# Substitutions in a minibinder against prophage ps1 protein 22

The target was prophage ps1 protein 22, or possibly one domain of it: MADNDKTSQIKLDFLNTLYNLILSEDIKEEERRVLTKAKNLVEKGEYIPNVIRRMQTNFTLDAINSNLSPSVSEFYSTLPKILAEILPAFPGTGSSLGIPL

The binder started from this sequence: SLQDKKDMKKIKHLYKIGQILVFFYPVLGDKFESEEEKEIFIFGLKVLLEELEKLHKKYPDNKKLKKIIKKIKIIIKKLEAN

Computed backbone of the complex, before any changes:
């Protein structure tokens, strides 16, 4: 099966999600800036899991303090699912990830 | 009590955030775009840890708190050792 077709569809779905959030009237300007930078990085061909980590990192403090807009809060909660869909599944074999033990 | 219900909602919320942060470490490891990004990630872990430990003092028998606190401490230690 063509994994490129699946990856391309995932990238397009992710970009569409970002576009919709960026255009939302209900998000904060600082959230819009983070999302816009993430969108630009994905469009430039950046490795999407790294872009997801960057967004997660930039939103974590506001998430902890319940300070995210509702739309961004929901998006933040979906990031692990999006990451799992993008990566080949590594559910039980973390030893192949090269993490020091 | 009403305060205990609020605390349980806060525990559920912070636990979910902790699971998100803990999930990302084994997948992506120490591959940050910059040292600044790494420092911000560690800072977020420390802020979360502080809030979880406050709740754990109130609810020492809560096993989810104990488990996530342990995982977060391990990740912080590994990140700071690099």
């Amino acid at each position: 099966m063509a994994d490129n077709d699946k990856t391309s569809q995932i990238k397009l779905d992710f970009l569409n999600t970002l576009y919709n959030l960026i255009l939302s009237e209900d998000i904060k300007e600082e959230e819009r800036r983070v999302l816009t930078k993430a969108k630009n990085l994905v469009e430039k061909g950046e490795y999407i899991p790294n872009v997801i980590r960057r967004m997660q990192t930039n939103f974590t403090l506001d998430a902890i303090n319940s300070n995210l807009s509702p739309s961004v809060s929901e998006f933040y909660s979906t990031l692990p699912k999006i990451l799992a869909e993008i990566l080949p599944a590594f559910p039980g074999t973390g030893s192949s990830l090269g993490i020091p033990l | 009590s009403l305060q205990d219900k609020k605390d349980m909602k806060k525990i559920k919320h912070l636990y979910k955030i902790g699971q998100i942060l803990v999930f990302f470490y084994p997948v992506l490891g120490d591959k940050f775009e910059s040292e600044e990004e790494k420092e911000i990630f560690i800072f977020g872990l420390k802020v979360l840890l502080e809030e979880l430990e406050k709740l754990h003092k109130k609810y020492p028998d809560n096993k989810k708190l104990k488990k996530i606190i342990k995982k977060i401490k391990i990740i912080i230690k590994k990140l700071e050792a690099n």

Every structure and change in binding here was predicted, and none was measured.

## p.Glu37Ser

We begin with p.Glu37Ser, which left predicted binding essentially unchanged. Glu37, on the binder's second helix, had formed a salt bridge with target Arg54, whereas serine found no steady partner. That bridge was apparently dispensable here. The starting sequence remained the working design.

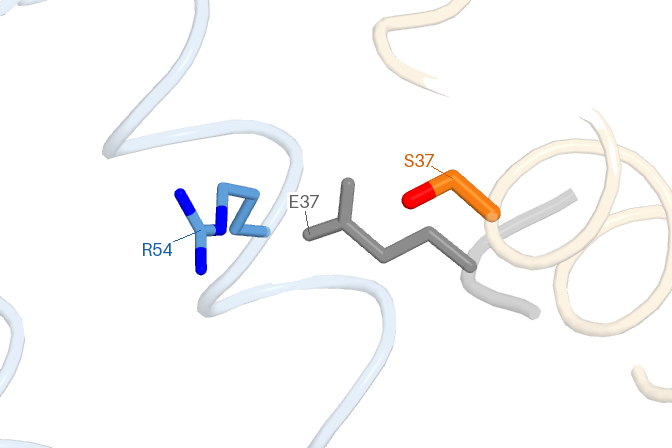
The p.Glu37Ser site, with the old side chain gray, the new one orange and target Arg54 blue. Here and below, any dashes link polar atoms that lie close in one sampled model; some don't hold up in repeat predictions, and the text doesn't count them.

## p.Phe23Tyr and p.Val27Ile

With p.Phe23Tyr and p.Val27Ile, both on the first helix, predicted affinity held about level. Tyrosine kept target Pro80 and traded Leu83 for Pro100, while isoleucine kept target Leu83 and Leu87 and added Leu97. The conservative pair seemed tolerated but was not retained.

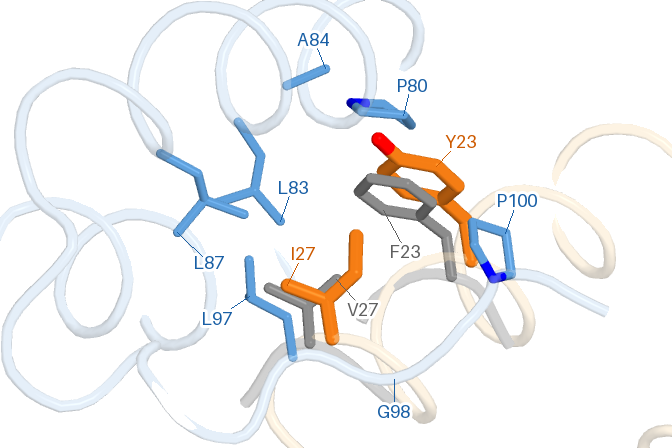
Substitutions p.Phe23Tyr and p.Val27Ile near target Pro80, Leu83, Leu87, Leu97 and Pro100.

## p.Leu28Phe and p.Lys31Asn

Combining p.Leu28Phe with p.Lys31Asn increased predicted affinity. Phenylalanine stayed against target Arg53 but gave up Pro49. In the following loop, where lysine had only grazed the target, Asn31 made a backbone hydrogen bond to Arg53.

Binder Gly29 lost its own bond to that arginine, but binder Glu33 and Glu37 gained salt bridges to it, and Glu33 also paired with target Arg54. This polar rearrangement may explain the gain, though neither substitution was tested alone. Both entered the working design.

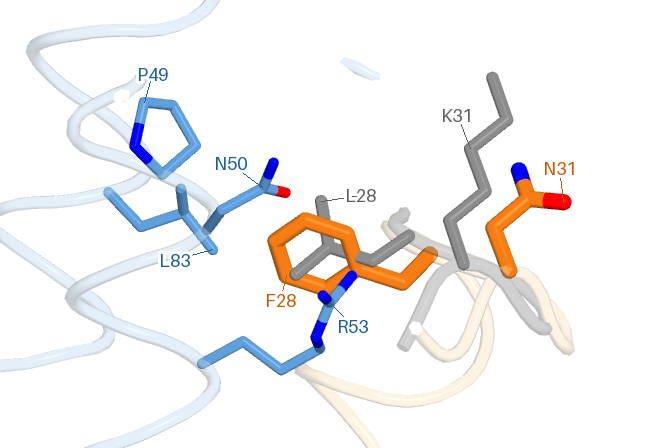
Substitutions p.Leu28Phe and p.Lys31Asn with target Pro49, Asn50, Arg53 and Leu83.

## p.Ile17Leu and p.Lys71Gln

The next mutant carried p.Ile17Leu and p.Lys71Gln, and predicted binding was greatly reduced. On the first helix, residue 17 kept target Ile64 but exchanged Ala63 for Tyr76. On the third, glutamine touched target Leu101 as lysine had. The whole binder shifted, separating its Ile20 from target Tyr76 and its Leu21 from target Thr60, which may account for the loss. The pair was dropped.

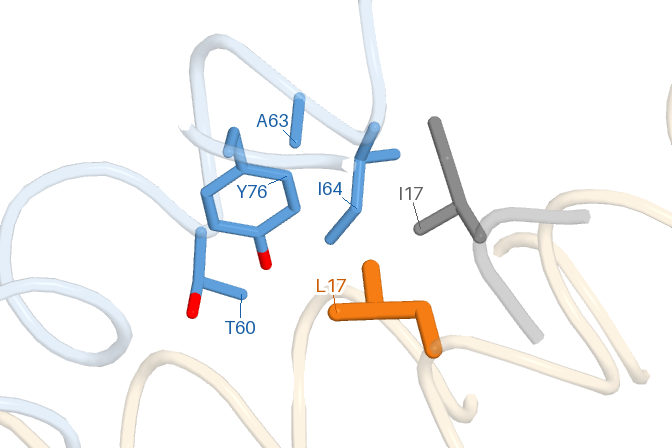
The p.Ile17Leu site with target Thr60, Ala63, Ile64 and Tyr76.

## p.Leu48Arg

Predicted affinity decreased sharply with p.Leu48Arg. Leucine, on the second helix, had rested against target Ile64, and the mutant could not be placed on the target with confidence. A charged side chain probably suited this hydrophobic spot poorly, so leucine stayed.

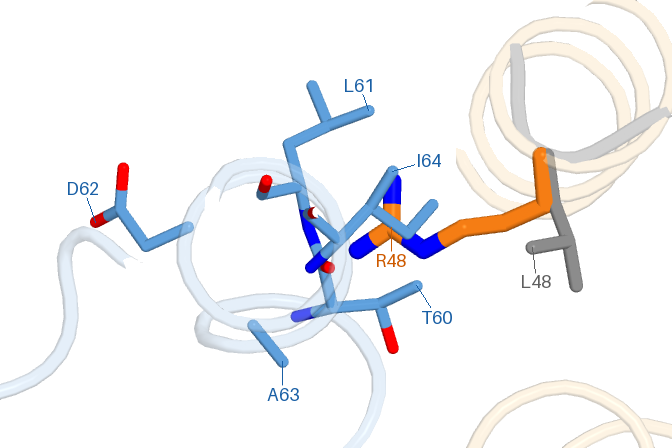
The p.Leu48Arg mutant laid onto the earlier design's pose, beside target Thr60 through Ile64.

## p.Phe24Ile and p.Glu37Arg

Together, p.Phe24Ile and p.Glu37Arg reduced predicted binding. From the first helix, Phe24 had reached target Ile52, Gln56, Leu79, Pro80 and Leu83; isoleucine retained only Gln56. Arg37 gave up the salt bridge to target Arg53 and brought a positive charge near Arg54. Lost packing, repulsion or both could have been responsible, and neither substitution was kept.

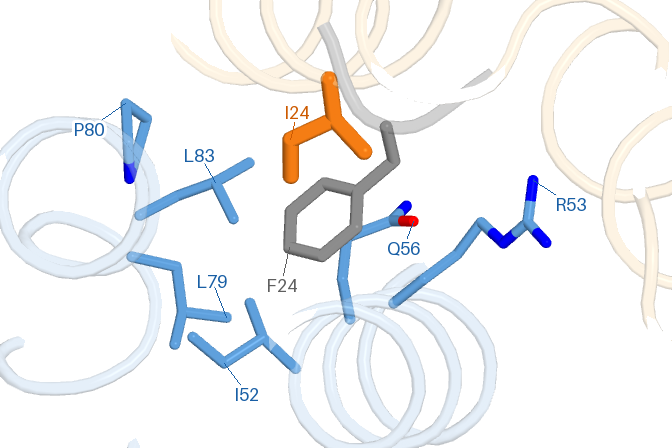
The p.Phe24Ile site among target Ile52, Gln56, Leu79, Pro80 and Leu83.

## p.Phe43Ile and p.Leu48Phe

On the second helix, p.Phe43Ile with p.Leu48Phe decreased predicted affinity. The smaller residue at 43 lost hold of target Leu61. The larger one at 48 still met target Ile64, but binder Ile17 no longer did. Either size change may have disturbed the fit, and the working design stood.

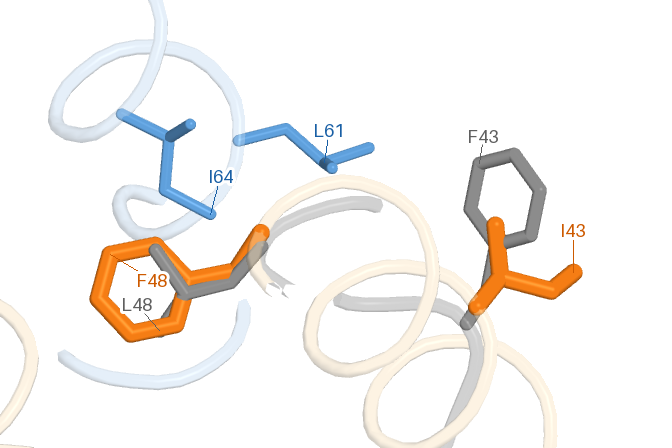
Substitutions p.Phe43Ile and p.Leu48Phe beside target Leu61 and Ile64.

## p.Ile17Leu

Taken alone, p.Ile17Leu reduced predicted binding and was set aside. Leucine kept target Ala63 and Ile64 and even added Tyr76, so its own contacts did not explain the result, although binder Glu33 lost its bridge to target Arg53. The steeper fall seen earlier suggested that p.Lys71Gln had added a cost, at least alongside Leu17.

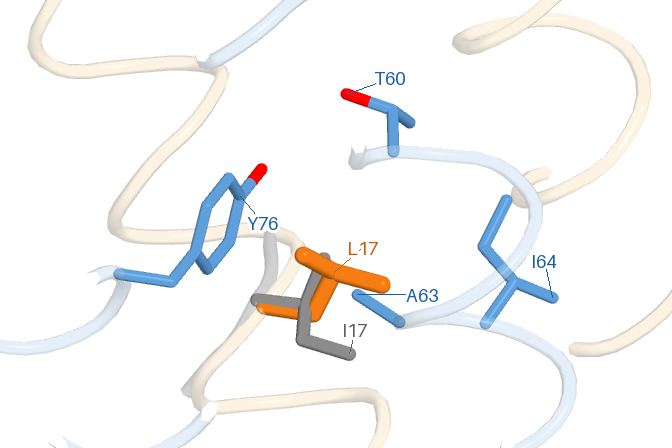
Substitution p.Ile17Leu facing target Thr60, Ala63, Ile64 and Tyr76.

## p.Leu14Phe and p.Ile17Leu

When p.Leu14Phe accompanied p.Ile17Leu, predicted affinity again decreased. Residue 14, a helical turn from 17, lay against target Ile64 before and after, and Leu17 again added target Tyr76. The aromatic ring evidently failed to offset the leucine's cost, and both were discarded.

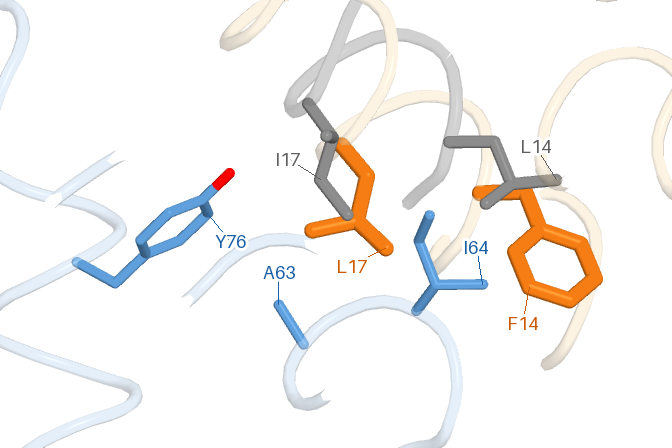
Substitutions p.Leu14Phe and p.Ile17Leu with target Ala63, Ile64 and Tyr76.

## p.Phe24Asp

Predicted binding was reduced by p.Phe24Asp. Aspartate replaced the ring's broad packing with a salt bridge to target Arg53, while binder Glu33 and Glu37 lost theirs to the same residue. A new charge pair seemed a poor exchange for covering hydrophobic surface, and Phe24 remained.

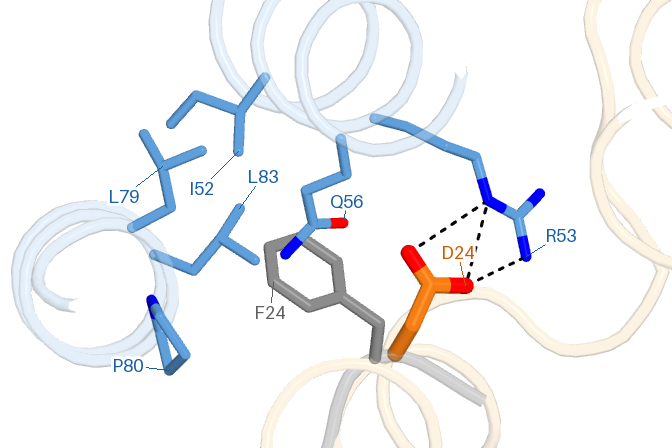
The p.Phe24Asp site with target Ile52, Arg53, Gln56, Leu79, Pro80 and Leu83.

## p.Gly44Asn

Next came p.Gly44Asn, which improved predicted binding. Glycine, having no side chain, had only brushed target Thr60, Leu61 and Ile64. Asparagine extended from the second helix to settle against Thr60, plausibly filling a gap with a modest polar group suited to threonine. It joined the working design.

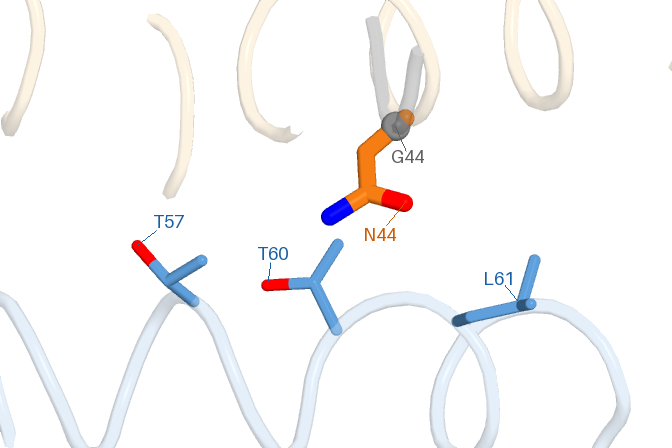
Substitution p.Gly44Asn opposite target Thr57, Thr60 and Leu61.

## p.Ile20Tyr and p.Phe24Ile

The mutant with p.Ile20Tyr and p.Phe24Ile showed decreased predicted affinity. On the first helix, Tyr20 kept target Tyr76 and Pro80 and spread onto Gln56 and Leu79, former partners of Phe24. Ile24 merely skimmed target Leu83. A ring one turn away apparently could not stand in for the missing one, and the pair was rejected.

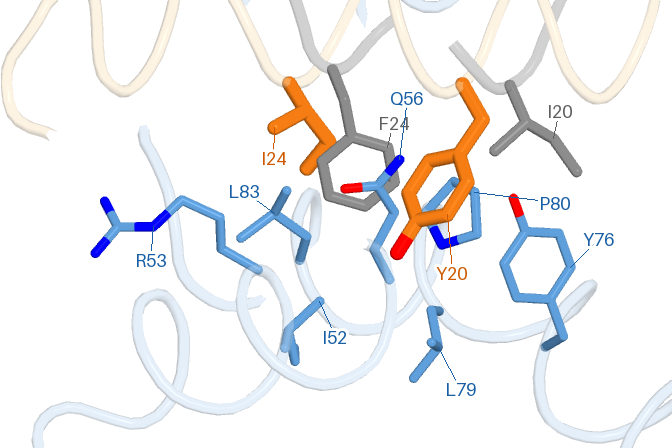
Substitutions p.Ile20Tyr and p.Phe24Ile near target Gln56, Tyr76, Leu79, Pro80 and Leu83.

## p.Ile20Leu and p.Phe24Val

At the same positions, p.Ile20Leu and p.Phe24Val greatly reduced predicted binding. Leucine added target Gln56, but valine reached only Arg53 and Gln56, abandoning the ring's hydrophobic partners. This fitted a need for bulk at 24, although leucine may have shared the blame. Neither went forward.

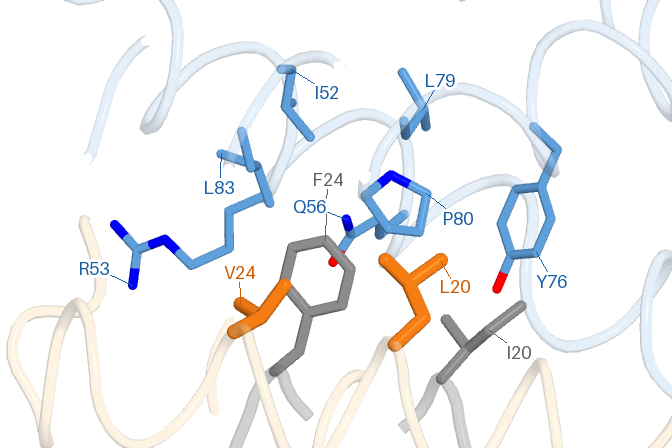
Substitutions p.Ile20Leu and p.Phe24Val among target Arg53, Gln56, Tyr76, Pro80 and Leu83.

## p.Asn31Trp and p.Glu51Lys

With p.Asn31Trp and p.Glu51Lys, predicted affinity increased. Loop residue 31 exchanged its backbone bond to target Arg53 for packing against Tyr47 and Pro49, rings well suited to tryptophan's flat face. On the second helix, Glu51 had lacked a steady partner, whereas lysine lay against target Ile64, presumably through its hydrocarbon stem. Either could have supplied the gain, and both entered the working design.

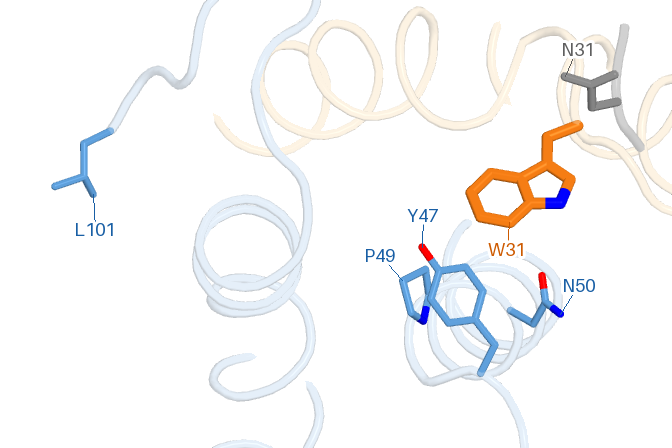
The p.Asn31Trp site with target Tyr47, Pro49, Asn50 and Leu101.

## p.Ile20Gln and p.Trp31Asn

Pairing p.Ile20Gln with the reversal p.Trp31Asn reduced predicted binding. Ile20 had nestled against target Tyr76, Ser77 and Pro80; glutamine kept much of that packing and hydrogen-bonded to Gln56 and Tyr76. Asn31, however, lost target Tyr47 and Pro49. The new bonds may not have repaid that loss or the cost of taking an amide out of water. The working design was retained.

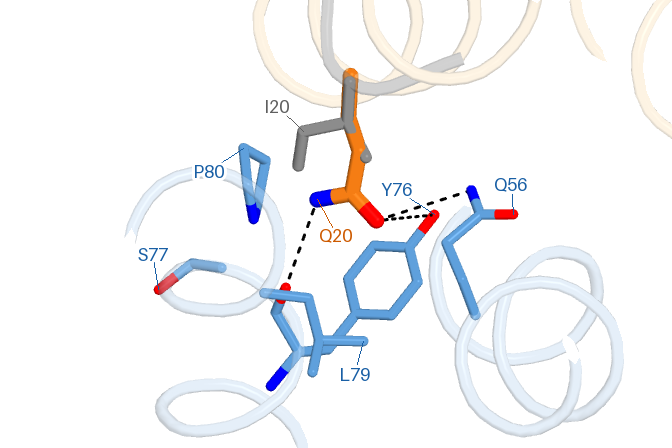
Substitution p.Ile20Gln beside target Gln56, Tyr76, Ser77 and Pro80.

## p.Ile20Val

Predicted affinity decreased with p.Ile20Val. Valine, just one carbon smaller, still touched target Tyr76 and Pro80 but lost Ser77, and binder Phe28 slipped off target Ile52 and Gln56. The site appeared sensitive to side-chain reach, and isoleucine stayed.

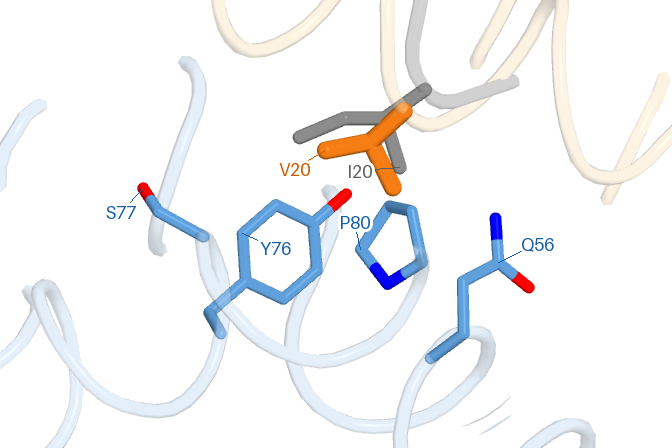
The p.Ile20Val site with target Gln56, Tyr76, Ser77 and Pro80.

## p.Ile20Ser

The substitution p.Ile20Ser also reduced predicted binding and was not kept. Small, polar serine scarcely reached target Tyr76 and Pro80, supporting the inference that isoleucine's hydrophobic packing mattered here.

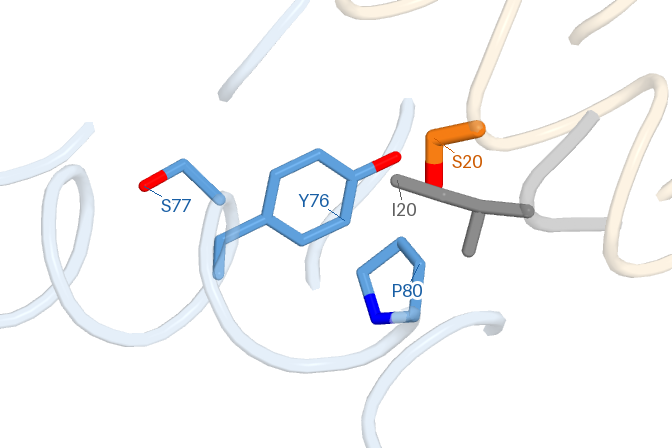
Substitution p.Ile20Ser facing target Tyr76, Ser77 and Pro80.

## The final design and what the predictions favored

The best design carried p.Leu28Phe, p.Lys31Trp, p.Gly44Asn and p.Glu51Lys, and its predicted binding was greatly improved over the start, with a confidently modelled interface.

Its sequence was: SLQDKKDMKKIKHLYKIGQILVFFYPVFGDWFESEEEKEIFIFNLKVLLEKLEKLHKKYPDNKKLKKIIKKIKIIIKKLEAN

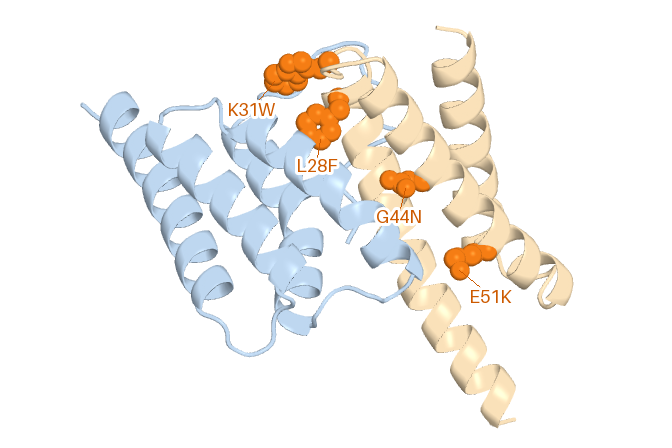
The final complex, with the target pale blue, the binder pale orange and side chains differing from the start as orange spheres.

So what did this target want? On the binder's first helix, the predictions favored closely fitted hydrophobic side chains: Phe24 against target Leu79, Pro80 and Leu83, Ile20 against Tyr76 and Pro80, and isoleucine over leucine at 17. On the second helix, Phe43, Val47 and Leu48 covered target Leu61 and Ile64, and asparagine was preferred to glycine at 44.

Binder Phe28, Trp31 and Lys51 were favored too, though each arrived as part of a pair. Binder Glu33 and Glu37 supplied negative charge beside target Arg53 and Arg54.

The predictions argued against shrinking residues 20 or 24, placing aspartate at 24 or arginine at 48, and giving up established hydrophobic packing for a new hydrogen bond or salt bridge.